Our target is a protein from Pseudomonadota annotated as an antibiotic biosynthesis monooxygenase, and the chain shown may be just one domain of it. The site combines greasy side chains from helices and strands with a strand whose backbone is available for hydrogen bonding. Against it we have a nanobody of 119 residues, numbered sequentially, with no antibody numbering scheme. Everything I say about structures and binding comes from computed predictions, and none of it is measured.

Here is the target: MIIVAGYLTVDPGQLTTFERAIAEVVDTVRKEDGCLHYSVLAEDRERGRINVTEVWRDQAAVDTHLAQPWIKDLFARVLPLIKSTDAPIYEVVGVRERHG

And here is the starting nanobody: QVQLQESGGGLVQAGGSLRLSCAASGITLSGNDVAWYRQTPGKQRERIAIILLLDLKHYVDSVKGRFTISRDDAKNTMYLQMNSLIPEDTAVYYCNLKYTRGDYERDFWGRGTQVTVSS

Modelled complex:
């Protein structure tokens, strides 16, 4: 299991542009095989701070996702807007049950 | 002490190639945003290539297809391969590492290396 969790920062004046681009693909990403969770949402509009949380079944699911032409088109539009990232990639060894 | 050191600049004929290197010490390149910038006299420093999370690479249109950014984690060094150089590529080239953790953000810069492309 692969988790991407953290933040992106864009120029606050570019935040709406970033959000529109994400909105075009988010439902499709969530239906991809191996996508367990996908959320890319503004946390602090004044700072241009965006919360990123992605959960993928395995690295193969991530690789397939990144290879999609419509994801490459998304990145061409949004990577220029990103000033910085703090979104580590975690390799997860297991999932614990709550109260289980 | 964090240090970034560029090398590989110089004079080259139009159509030629150069490879710039940026060696880092005191900080690892992997897990951080790393980029190449360039600056011509009288203009603002421009980000021309970047490696972001998931090893995603982005290039500005003026260098796309001609320049390639890469990172060698074992050597803690990043590179800019510059092919099909034109006089408009003449600039001082800087490597950059942006360290972002929560609300803490800091840029680290090299001193720059001159690239001059003659016609």

At the outset, the binder's CDR2 supplies hydrophobic contacts, with L52, L53, L54 and L56 lying against target residues such as L8, F75, L79 and I89. D33 in CDR1 hydrogen bonds to target T85, while CDR3 runs past target K83 to D86 and reaches the target's R47 and R49. In each round, a script mutates the best design so far, which I'll call the parent. Mutations always refer to the binder.

For the D33N/R101P variant, the predicted strength of binding shrinks sharply. In the parent, D33 rests on target S84 and T85 and hydrogen bonds to T85, backbone included, while R101 only grazes target D86. The variant cannot be placed reliably on the target, so we have no new contacts to read. Removing the carboxylate or stiffening CDR3 with proline could be responsible. We keep the starting design.

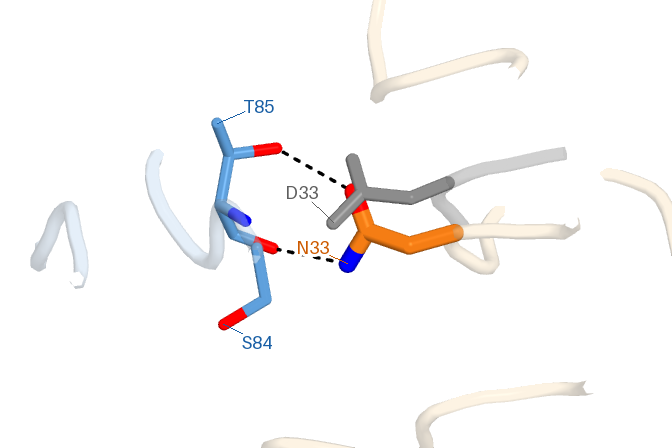
D33N beside target S84 and T85, with the old side chain in gray, the new one in orange and target residues in blue, as in all the close-ups. The close-ups each come from a single predicted structure, whose polar contacts are dashed; the discussion ignores those that don't recur across predictions.

Here is the computed call for L53F: binding is up, by a lot. The leucine in CDR2 touches target L8 and T85. Phenylalanine keeps both, reaches A87 and adds a backbone hydrogen bond to T85, though binder K98 slips off target K83. The larger, flat ring probably fills hydrophobic space that leucine leaves empty. L53F becomes the parent.

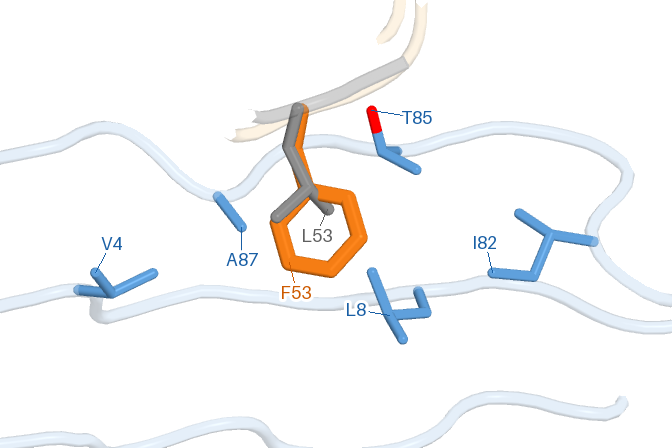
L53F among target V4, L8, I82, T85 and A87.

K57R/T100I is predicted to weaken binding to the target. Position 57 only brushes target L79 with either side chain. In CDR3, isoleucine lies on target S84 and D86 as threonine does, but binder E105 loses its hydrogen bond to S84. A purely greasy residue may suit this polar stretch less well. We keep neither mutation.

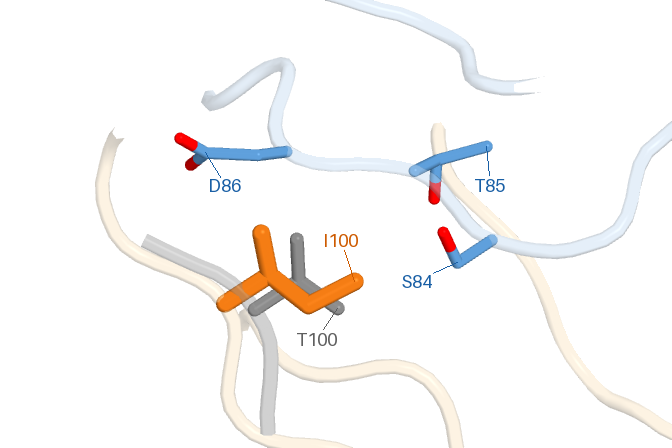
T100I next to target S84, T85 and D86.

For the L52F/K57I variant, the modelled strength of binding shrinks. The ring at 52 meets the same target residues as leucine, L79, I82 and T85, and position 57 stays marginal. The binder's framework R47 gains a hydrogen bond to target I82, but F53 loses its own to T85, and T100 leaves S84. The extra bulk may be nudging the loops aside, so the parent stands.

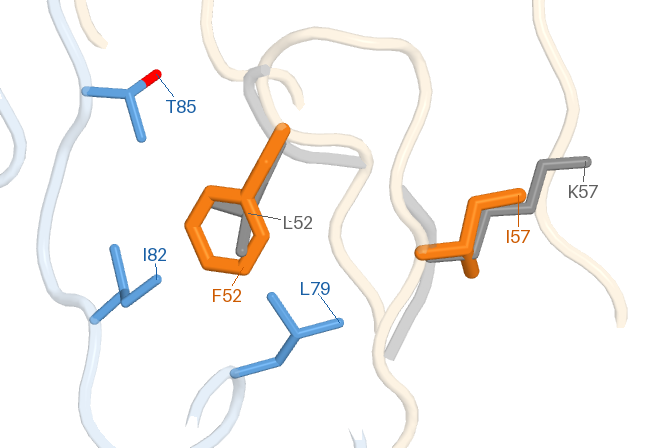
L52F and K57I with target L79, I82 and T85.

The prediction for L52I/L56Q is that binding goes up. Isoleucine at 52 keeps target I82 but gives up L79 and T85, while glutamine at 56 lies on F75 and L79 just as leucine does. F53 loses its backbone hydrogen bond and reaches target V52, and K98 regains target K83. Perhaps the ring settles deeper, though we can't credit either mutation alone. Both go into the new parent.

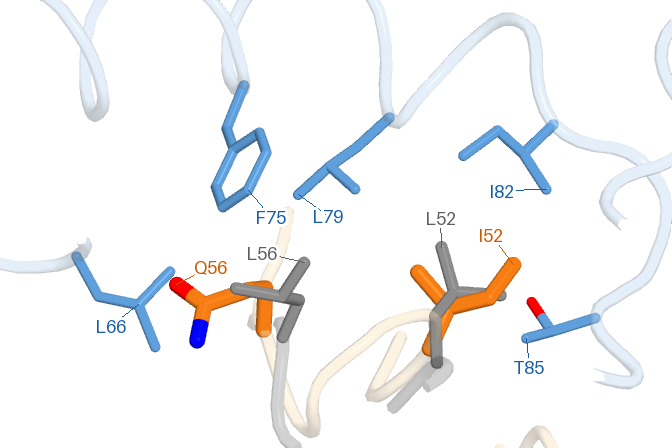
L52I and L56Q near target L66, F75, L79, I82 and T85.

F53L/D103G greatly weakens predicted binding. The parent's F53 spans target V4, L8, V52, T85 and A87, whereas leucine reaches only L8 and L79. At 103, in CDR3, glycine makes no lasting contact where aspartate forms a salt bridge with target R49. Hydrophobic packing and charge pairing go together here, and both losses may matter. The parent stays.

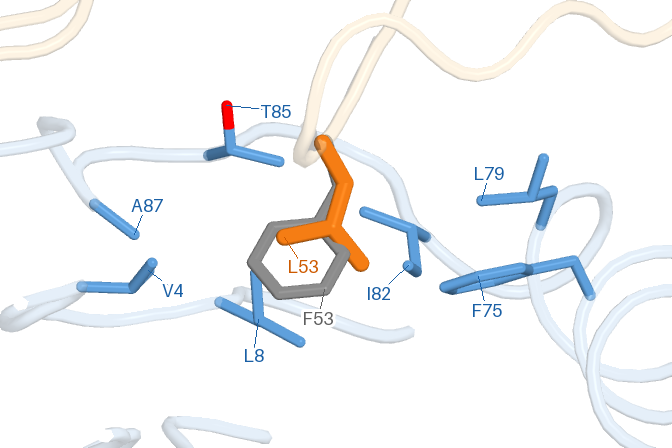
F53L with target V4, L8, F75, L79, I82, T85 and A87.

For F53L/L54N, the expected strength of binding shrinks. This time leucine at 53 retains only target T85. Next door, L54 covers target V4 and I89, but asparagine hardly reaches I89, and a polar amide is a poor partner for such greasy side chains. Binder I52 picks up L79 and T85, apparently without making up the difference. We discard the pair.

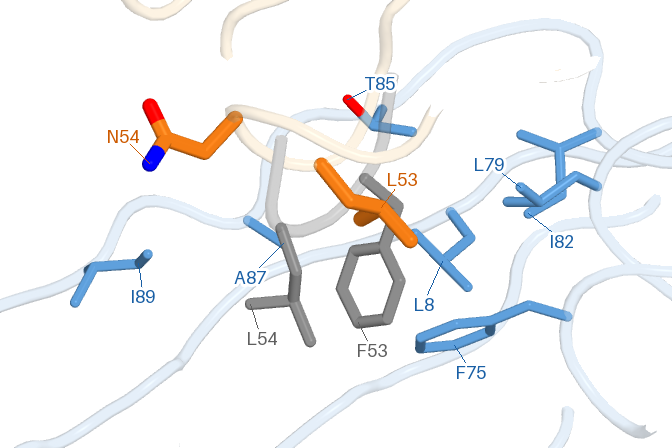
F53L and L54N near target L8, T85, A87 and I89.

Here is the computed call for V34I/K57I: binding is up. Position 34, in CDR1, has no steady contact before or after, and 57 still just skims target L79. What changes is nearby, where binder I52 gains target L79 and F53 gains F75. The mutations may help position CDR2, but their own contacts don't explain the gain. We carry both forward.

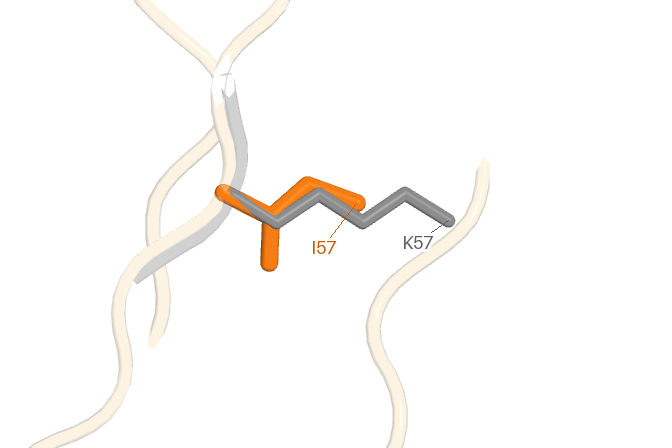
K57I, with no target residue close enough to be drawn.

D33S/T100V is expected to weaken binding considerably. Serine keeps a hydrogen bond to target T85, but loses aspartate's bond to that residue's backbone and its packing on S84 and T85. Valine at 100 keeps threonine's neighbours, S84 and D86. The binder's R47 also lets go of the target backbone at P80 and I82. Serine may be too short to anchor this strand, and the parent remains.

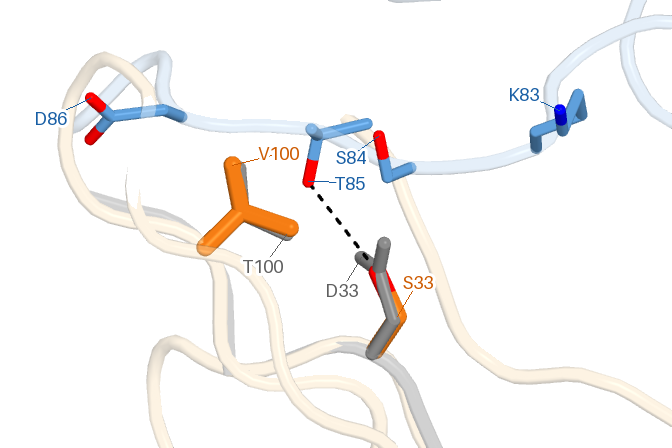
D33S and T100V along target K83, S84, T85 and D86.

With G102I/D103G, the predicted strength of binding falls steeply. Binder G102 makes a backbone hydrogen bond to target D86, and isoleucine trades it for contact with target Y7. Glycine at 103 abandons the salt bridges to the target's R47 and R49. A new greasy contact seems poor compensation for these polar links, so we leave CDR3 as it is.

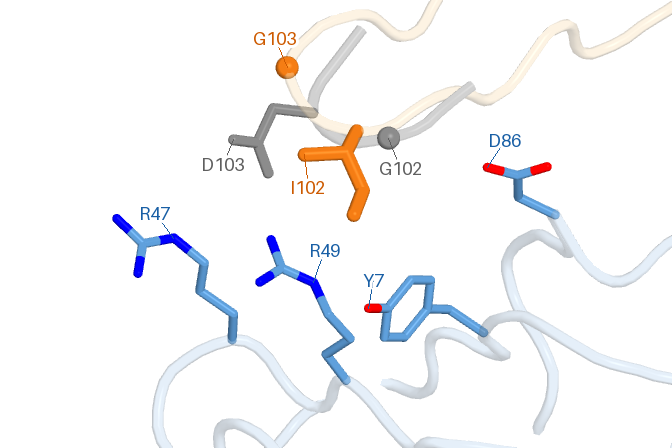
G102I and D103G with target Y7, R47, R49 and D86.

The call for D33L is that modelled binding is far down. Leucine is about the size of aspartate and still touches target S84, but its side chain cannot hydrogen bond, and the bonds to T85 vanish. Binder F53 also comes away from target V52, F75 and T85. This single mutation suggests that D33 both grips the strand and helps seat the ring. We keep the aspartate.

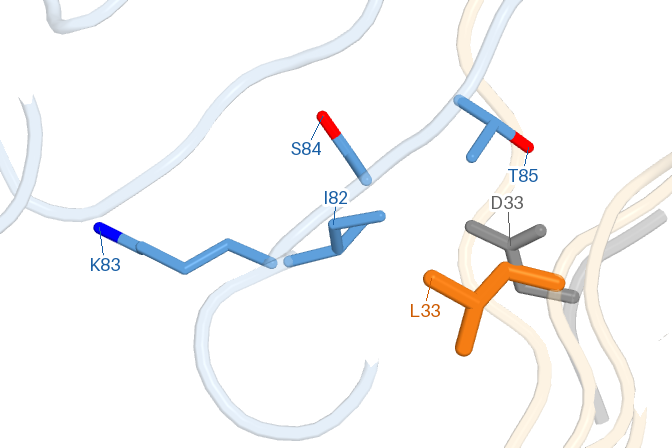
D33L beside target I82, K83, S84 and T85.

F53A/H58W strongly weakens computed binding. Alanine gives up all the ring's packing and makes only a backbone hydrogen bond to target T85. At 58, in CDR2, histidine lies on the target helix at A76, L79 and P80, and tryptophan, despite its size, misses A76. Emptying the hydrophobic hollow is a likely cost, though tryptophan may contribute. Neither is kept.

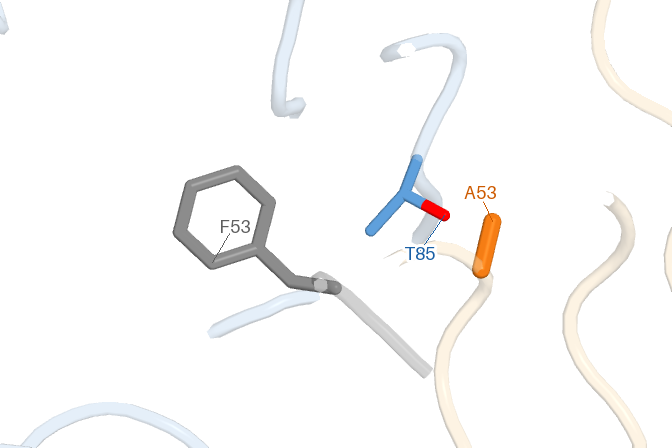
F53A at target T85, with the old binder laid onto the new pose.

For the I52V/F53I variant, the predicted strength of binding shrinks a great deal. Valine merely grazes target L79 and T85, where isoleucine sits against L79 and I82. At 53, isoleucine holds target L8, T85 and A87 but misses V4, V52 and F75. Both side chains get smaller, which probably leaves the centre of the interface underfilled. The parent holds.

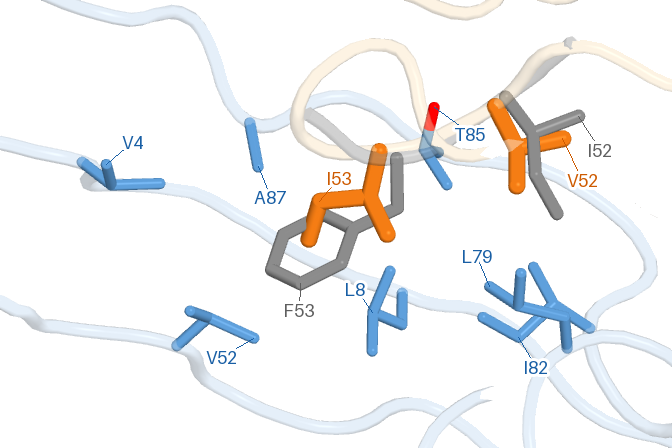
I52V and F53I among target V4, L8, V52, L79, I82, T85 and A87.

Here is the prediction for I52F: binding is down, and markedly. Phenylalanine keeps target L79 and I82 and even adds T85. But its neighbour F53 loses target V4 and V52, and the binder's R47 loses its bond to P80. So a residue can touch more while the design does worse, plausibly because it props its neighbour out of place. We keep isoleucine.

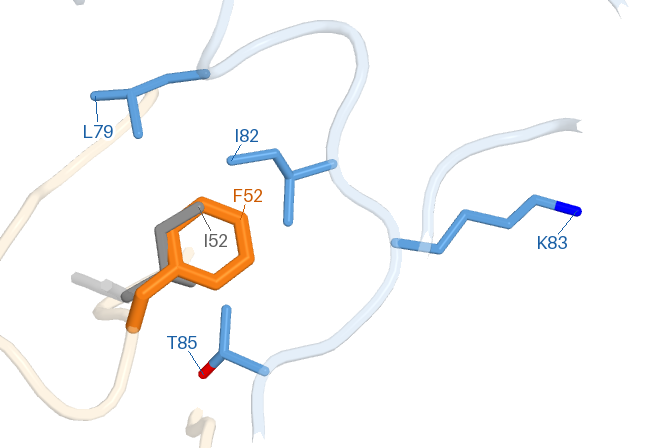
I52F against target L79, I82, K83 and T85.

I52L/T100V weakens binding in the model. Leucine meets target L79 and I82 just as isoleucine does, while valine at 100 keeps D86 and loses S84. Binder E105 drops its hydrogen bond to S84, and binder R47 and H58 lose target P80 and A76 respectively. Altered branching at 52 or the missing hydroxyl at 100 could be the cause. The parent is unchanged.

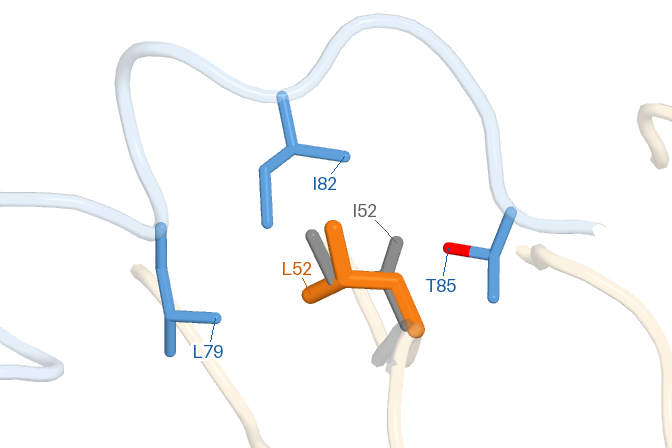
I52L with target L79, I82 and T85.

For L54I/K98R, the expected strength of binding shrinks. Isoleucine keeps target V4 and I89 and adds L66. In CDR3, arginine stays on S84 and replaces lysine's packing on target K83 with a hydrogen bond to its backbone. Binder H58 loses A76, but these contacts don't clearly account for the decline. We take neither.

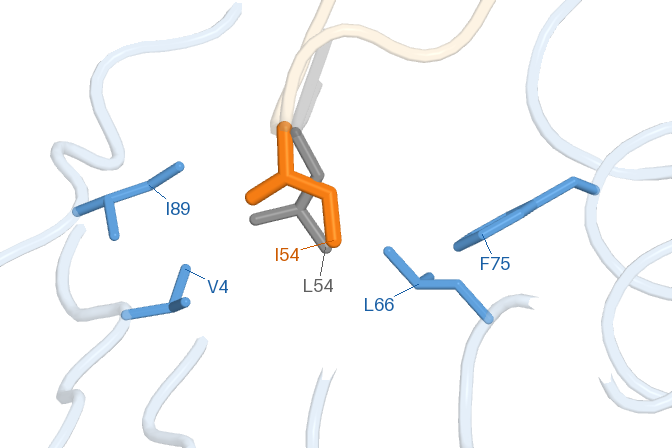
L54I near target V4, L66, F75 and I89.

The computed call for R101N is that binding is far down. Both side chains scarcely touch target D86, yet binder F53 loses V4, H58 loses A76 and T100 loses S84. Arginine might shape CDR3 or attract D86 from a distance, but its direct contact offers little explanation. Arginine stays.

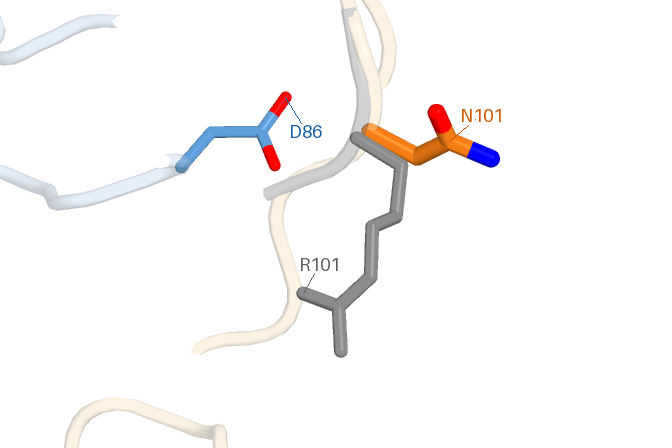
R101N beside target D86.

H58T/G102P is predicted to weaken binding severely. Threonine loses histidine's hold on target A76, L79 and P80. Proline, which has no backbone NH to donate, loses glycine's hydrogen bond to target D86. Binder R101 gains a salt bridge to D86, but binder R47 releases P80 and I82. Loosening both the helix and strand contacts probably outweighs that gain, and we keep the parent.

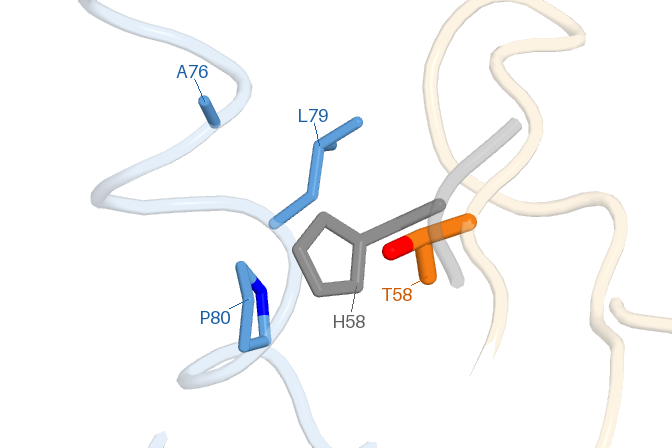
H58T facing target A76, L79 and P80.

For the I52E/T100L variant, the predicted strength of binding drops heavily. The parent has I52 on target L79 and I82, and T100 on S84 and D86, but the variant yields no trustworthy pose. Putting a charge against greasy residues is a plausible culprit, as is putting leucine against polar ones. We reject it.

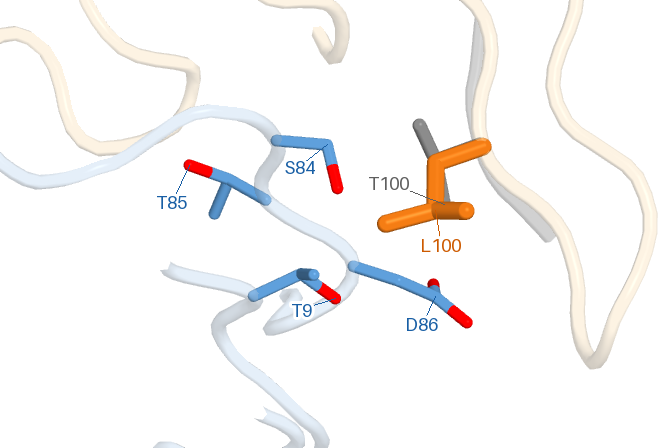
T100L near target T9, S84, T85 and D86, with the variant laid onto the earlier design's pose.

That leaves the V34I/K57I parent as our best design. It carries V34I/L52I/L53F/L56Q/K57I, has a confidently modelled interface, and is predicted to bind far better than the start.

Here is its sequence: QVQLQESGGGLVQAGGSLRLSCAASGITLSGNDIAWYRQTPGKQRERIAIIIFLDQIHYVDSVKGRFTISRDDAKNTMYLQMNSLIPEDTAVYYCNLKYTRGDYERDFWGRGTQVTVSS

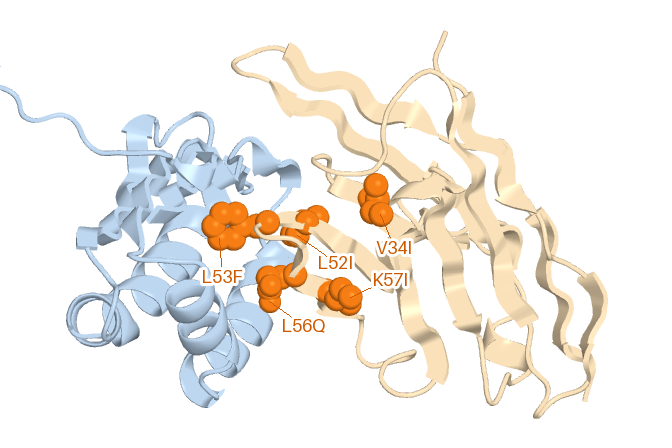
The whole final complex, with the target in pale blue, the binder in pale orange and the side chains that differ from the start as orange spheres.

So what does this target want? Above all, the predictions favor phenylalanine at binder position 53, spanning target V4, L8, V52, F75, T85 and A87. Every variant with something smaller there fares worse. Beside it they favor isoleucine at 52 and leucine at 54, with histidine at 58 against the helix. Glutamine is accommodated at 56, and the isoleucines at 34 and 57 appear to help indirectly, as a pair.

Along the target's K83 to D86 strand, the predictions favor polar partners: aspartate at binder 33 for T85, lysine at 98, threonine at 100, and glycine at 102 for its backbone bond to D86. They also favor aspartate at 103, facing the target's R47 and R49, and arginine at 101, despite its faint contact. The evidence is firmest for 33, 52, 53 and 101, where single mutations isolate an effect. By these predictions, we should avoid shrinking 53, crowding it with a ring at 52, or trading the strand's hydrogen bonds for grease.